Mutating a minibinder against a C-type cytochrome

A tryptophan stands out at this binding site, lying between the two cysteines of a classic heme-attachment motif and surrounded by a mix of charged and nonpolar side chains. The target is a C-type cytochrome from a Bacteroidota bacterium, and the binder is a helical protein of 89 residues. Every structure and binding outcome here comes from computation, not experiment.

Target sequence: MQKKIKRSFALLTLSITPLLLGKVFTQQPDKVIPDKYTNLKNPLSTDAKNLAAGAKIYKKVCWTCHGDNGKGNGPGAREIKTPVADFNNPVVAGRTDGALFWWISYGGNDMQPYKDVLSKDEIWQIIIYIRKIQNK

Starting binder: SEFERFLDRVDRVFPDKETAKLIKKMFKLLKKYGFKPKKRKFFRDFQFMLALAATGDPKILEKHGFKPMPKEDAKEFFELKEEFFRRRE

Backbone model:
């Protein structure tokens, strides 16, 4: 009276865990980056002036969480529930300049929005410096 | 108060007492001119203060509903932020 059906039942219970994980992610407020930002190109040239300007702002503002090296190890990083991005993480490094511009502008995951504090050019200059941290 | 809890958080984030003291003085000045900490948004408020310090644009304060800062307090805020950035070296 031992049926293979009980083994198949156990396999179905293992598949529930991914569904619960997926349901939790769909119930969390995820920011959807508008297409106009995802496709937006950095309008500033990658020259020494823009790189230096980006470095200056980054070293005063962004380092507190992201660290001087962009590893997400700034002095405030231990106090944040959401892990601070490491800019060399492949997911982060694979984001477009427009996606980074949107994230810096509108914030999220405990990061303050900068669109009303920094100019658009300053945000683009920060992105130029982030790409240097990533060796791009 | 909410502000006192905010200042206590500064002490936990920045264990160097002199650095934490500078940061708390900067926020005490901002409080005089309308700063109110957002509940459970410590790093958003802290990053906002750093961006204000880095830009120096007084229109940003007015845009966020702050009272105009008198010249003497603005000078003190500038001196405190310069010392803070100097000490991170």

The first design mutates F to L at position 48, in the binder's helix 3, where the ring rests on target Q112 and V117. The predicted verdict is essentially unchanged binding. Leucine only grazes those residues, so the full ring seems dispensable. Only improvements carry forward, and F48 stays.

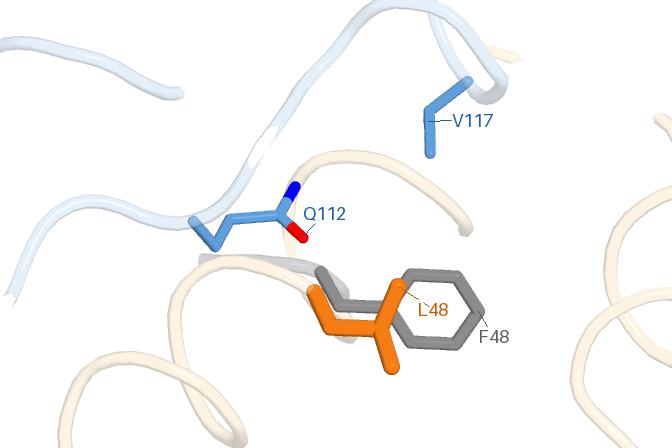
F to L at position 48 beside target Q112 and V117, with the old side chain gray, the new one orange and target residues blue. These views use one predicted model apiece and draw its polar contacts as dashes; some don't hold up in repeat predictions, and the text doesn't count them.

I to A at position 60 shortens a helix 4 side chain that touches target V117. This variant shows reduced predicted binding. No reliable pose emerges, though alanine is plausibly too short to reach the valine.

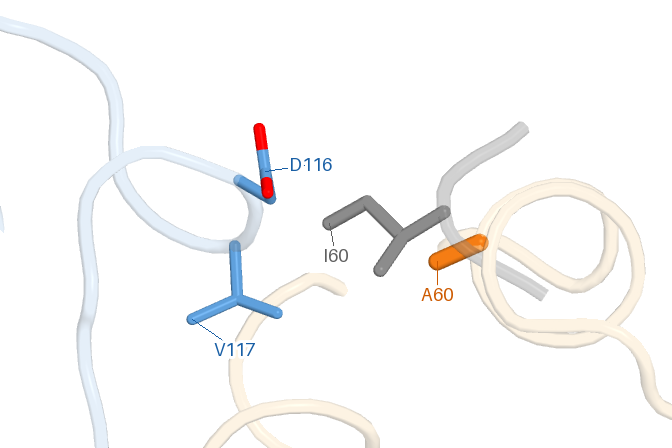
I to A at position 60, with target D116 and V117.

F to L at position 85 replaces a helix 5 ring lying against target K60. Modelled binding moves downward. The binder cannot be placed with confidence, leaving no contacts to explain the loss.

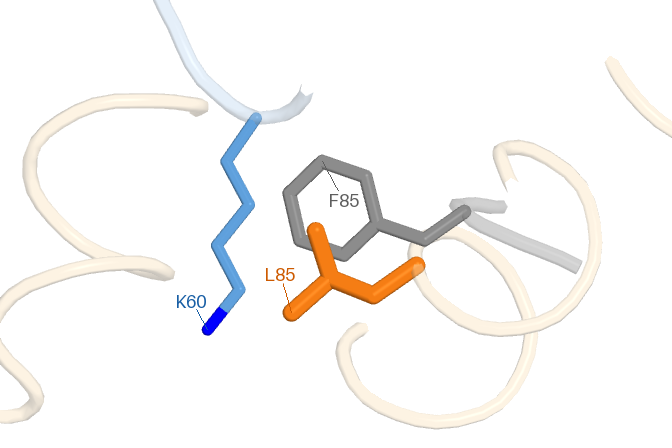
F to L at position 85, with target K60.

F to I at position 43 alters a helix 3 residue touching target G76, E79 and I80. The computed verdict is greatly improved binding, making this the best design so far. Isoleucine keeps I80 and reaches target C65 and D110. Meanwhile, target E79 gains a salt bridge from binder R12 and a contact from binder F42, and binder V13 meets target G76. The compact, branched side chain may let its neighbours settle closer.

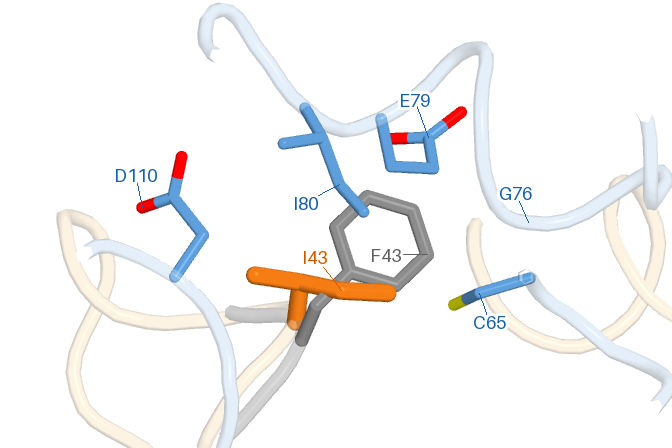
F to I at position 43, with target C65, G76, E79, I80 and D110.

With I43 carried forward, F to I at position 84 changes a helix 5 residue that has no consistent target contact. The variant is predicted to bind less well. Isoleucine also finds no steady partner, while binder I43, Q47 and L50 each lose a contact, suggesting an indirect effect on how helix 3 sits.

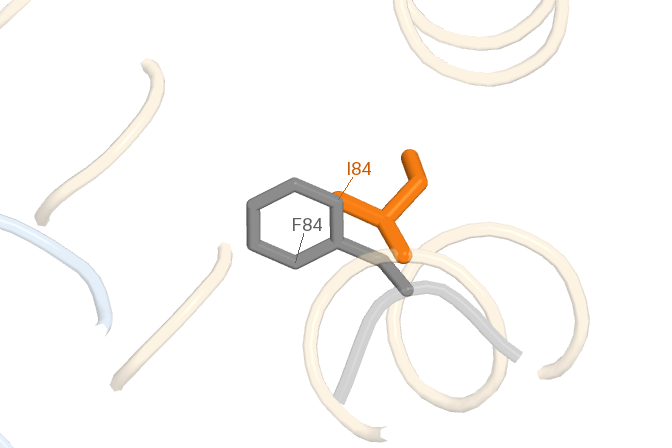
F to I at position 84, with the old binder overlaid on the new pose and no target residue near enough to draw.

Q to F at position 47 removes a helix 3 amide that hydrogen-bonds to the backbone of target D110 and Q112 and rests against Q112. Predicted binding moves neither up nor down, and Q47 stays. The ring lies on target W63 and T64 in a different pose, where nonpolar contact may offset the lost bonds.

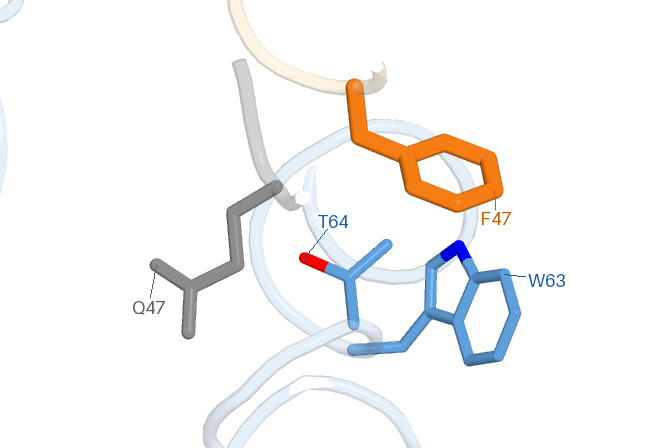
Q to F at position 47, with target W63 and T64 and the old binder overlaid on the new pose.

R to N at position 88 shortens a helix 5 residue that hydrogen-bonds to the backbone of target K59, leans on W63 and forms a salt bridge with D68. The modelled verdict is reduced binding. Asparagine merely brushes target K60, and binder R12, Q47 and H64 lose contacts. It probably lacks the necessary reach and charge.

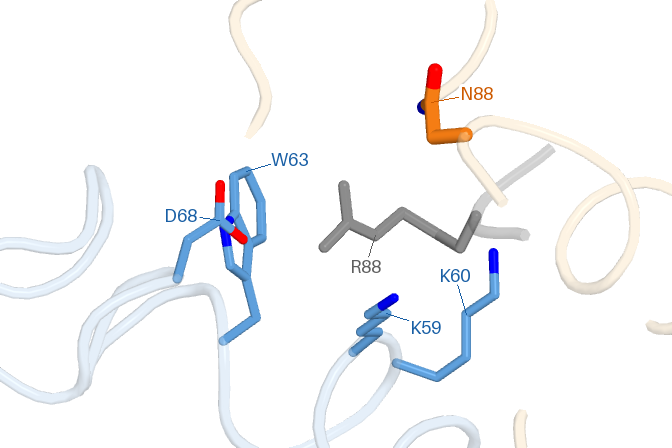
R to N at position 88, with target K59, K60, W63 and D68.

I to K at position 60 puts a charge where isoleucine meets target V117. The variant shows about the same predicted binding and is not kept. Lysine hydrogen-bonds to the V117 backbone and pairs with target E122, apparently an even trade for the nonpolar contact.

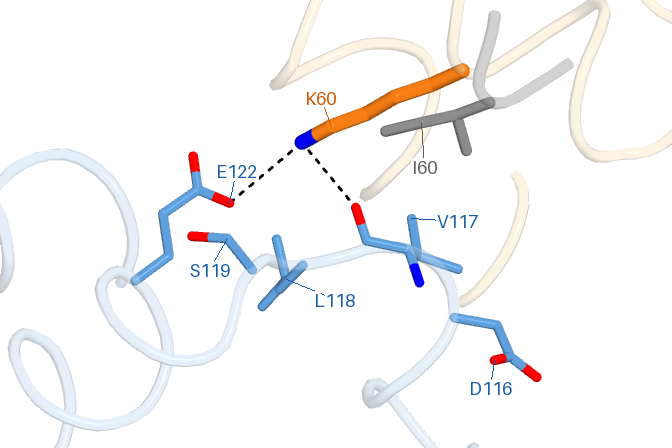
I to K at position 60, with target D116, V117, L118, S119 and E122.

A to F at position 51 enlarges a helix 3 residue sitting against target Y114 and V117. Computed binding falls sharply. The ring touches target V117 and L118, but the pose shifts and binder R12, F48 and L50 lose contacts. There seems to be too little room for it.

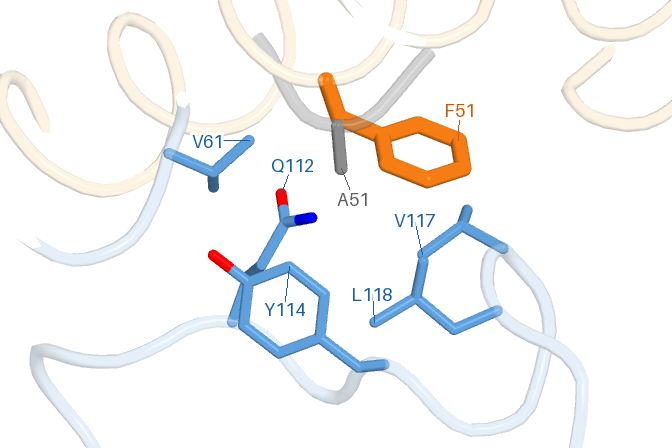
A to F at position 51, with target V61, Q112, Y114, V117 and L118.

Q to D at position 47 substitutes an acid for the amide bonded to the backbone of target D110 and Q112. The predicted verdict is much weaker binding. No dependable pose results, but aspartate cannot donate hydrogen bonds to backbone carbonyls and may be repelled by D110.

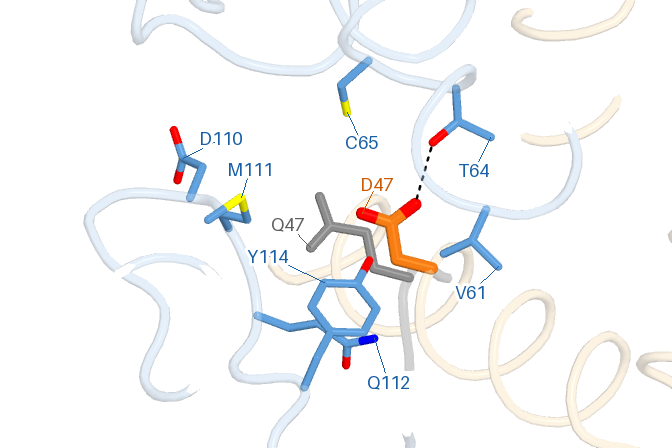
Q to D at position 47, with target residues including D110, M111 and Q112.

R to E at position 9 reverses a helix 1 charge paired with target E79. This variant shows greatly reduced binding in the model. Two acids now sit close together, and contacts made by binder R12, V13 and F14 are lost or rearranged. Repulsion is the likely cause.

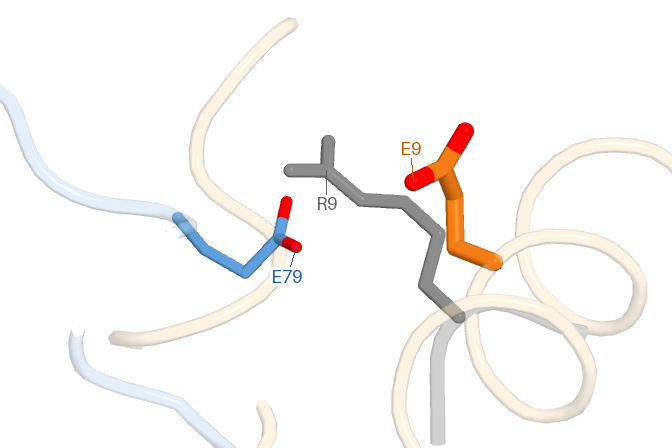
R to E at position 9, with target E79.

F to S at position 48 exchanges the ring on target Q112 and V117 for a small polar group. Predicted binding drops steeply. Serine hydrogen-bonds to Q112, but the pose shifts and binder R12 loses its salt bridge. Since leucine is tolerated, nonpolar bulk appears to be what matters.

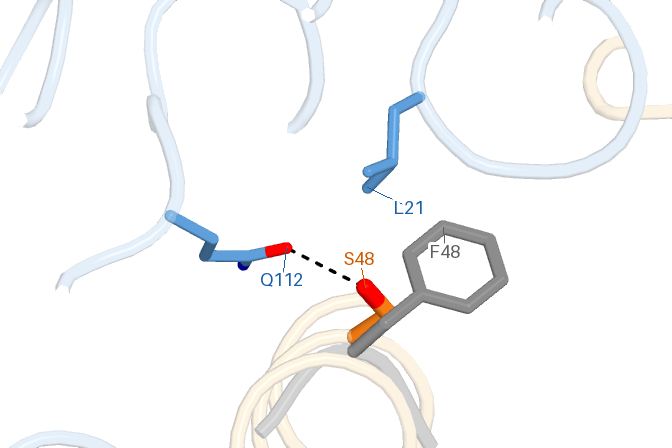
F to S at position 48, with target L21 and Q112 and the old binder overlaid on the new pose.

R to Y at position 88 replaces the arginine engaging target K59, W63 and D68. The computed verdict is weaker binding. Tyrosine only skims K59 and W63 and makes no salt bridge. Both neutral replacements lose ground, which suggests that size cannot substitute for the charge.

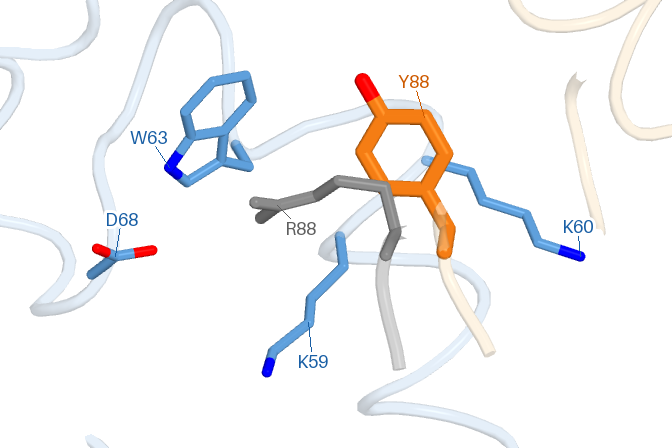
R to Y at position 88, with target K59, K60, W63 and D68.

H to N at position 64 changes a helix 4 residue that rests on target D116 and hydrogen-bonds to its backbone. The variant shows little change in predicted binding, so H64 stays. Asparagine preserves the hydrogen bond alone, implying that the ring adds little.

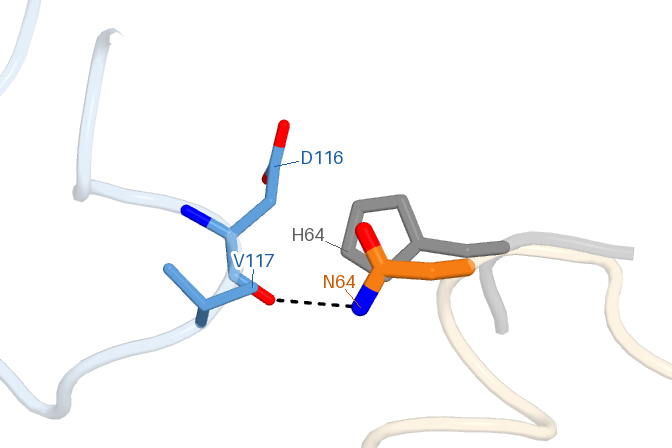
H to N at position 64, with target D116 and V117.

I to L at position 60 reshapes the side chain touching target V117. Modelled binding holds roughly level, and I60 stays. Leucine makes the same contact, so the exact branching seems unimportant.

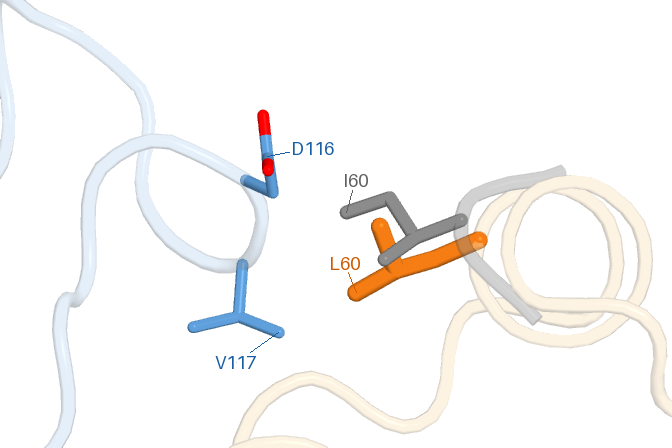
I to L at position 60, with target D116 and V117.

R to K at position 44 alters a helix 3 residue that hydrogen-bonds to the backbone of target N109 and touches M111. The predicted verdict is improved binding, and K44 joins I43 in the best design so far. Lysine bonds to the backbone of target G108 and lies along N109, D110 and M111. Its slimmer tip may fit this loop better while keeping the positive charge.

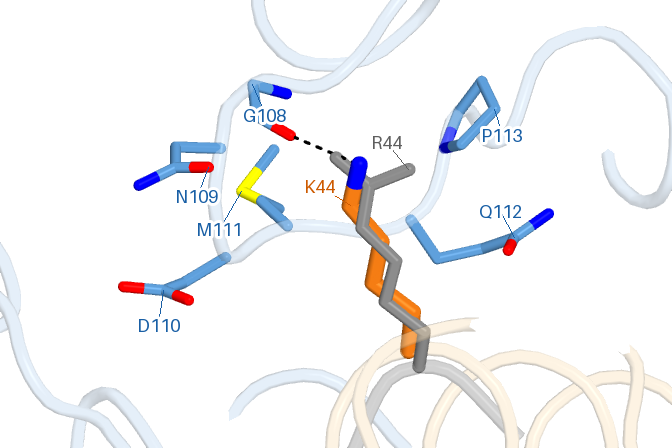
R to K at position 44, with the target loop from G108 to P113.

On this new background, I to A at position 60 trims the residue seen earlier against target V117. The variant shows far weaker predicted binding. Alanine has no lasting target contact, binder K41 loses a salt bridge, and binder K44 and Q47 lose hydrogen bonds. With leucine and lysine both tolerated earlier, a longer side chain probably helps seat this edge of the binder.

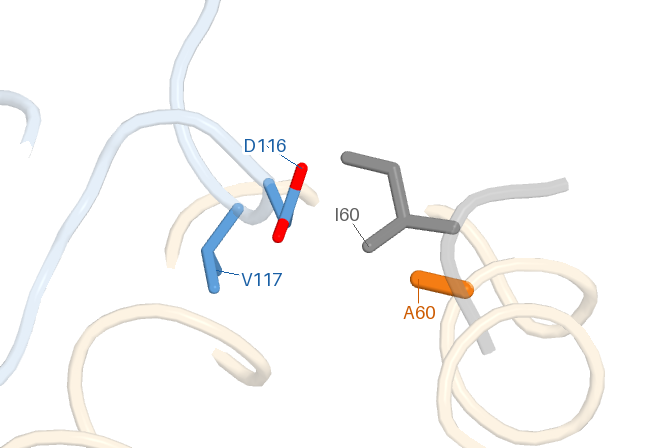
I to A at position 60, with target D116 and V117.

F to D at position 85 puts an acid in place of the ring on target K60. Computed binding moves upward, and the mutation is kept. Aspartate only lightly touches target K59 and K60. Binder V13 and F14 gain contact with target P75, and V13 makes a backbone hydrogen bond to target R78, while binder F14 and L50 release target W63 and V61, respectively. Attraction to the lysines could explain why aspartate helps where leucine hurts, although it forms no steady salt bridge.

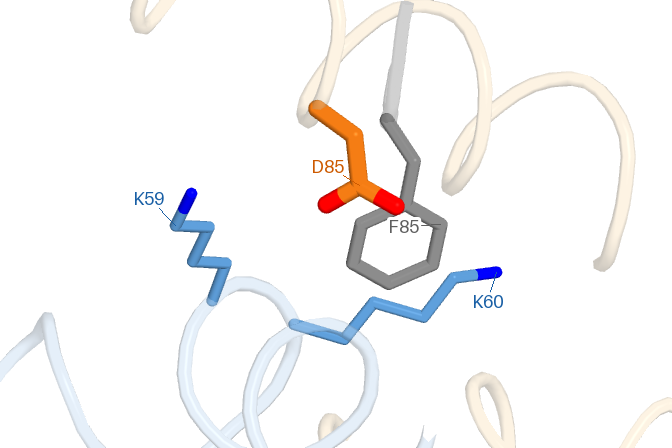
F to D at position 85, with target K59 and K60.

The overall best design combines F to I at position 43, R to K at position 44 and F to D at position 85. Its interface is modelled with confidence, and its predicted binding is far better than that of the start.

Final binder: SEFERFLDRVDRVFPDKETAKLIKKMFKLLKKYGFKPKKRKFIKDFQFMLALAATGDPKILEKHGFKPMPKEDAKEFFELKEEFDRRRE

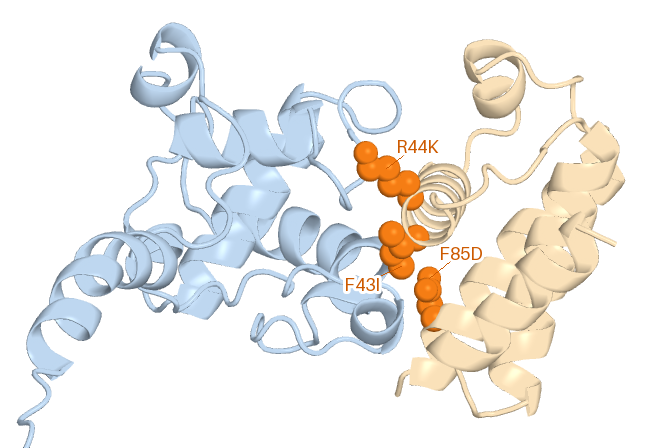
The final complex, with the target pale blue, the binder pale orange and the mutated side chains as orange spheres.

The predictions favor an interface carried by binder helix 3: a compact nonpolar residue at 43, lysine at 44, nonpolar bulk at 48 and a small residue at 51. Glutamine at 47 bonds to the target backbone, and phenylalanine matches it only in another pose. On the flanks, they favor arginine at 9 facing target E79, arginine at 88 reaching across target W63 to D68, and aspartate at 85 near target K59 and K60. Binder position 64 accepts histidine or asparagine. Phenylalanine at 84, which meets target W63 and T64 in the final model, is worth keeping, as is a long side chain at 60, despite its lack of a steady contact there. The changes to avoid in the binder are acids at 9 or 47, a bulky ring at 51, very small residues at 48 or 60, isoleucine at 84, leucine at 85 and loss of the positive charge at 88.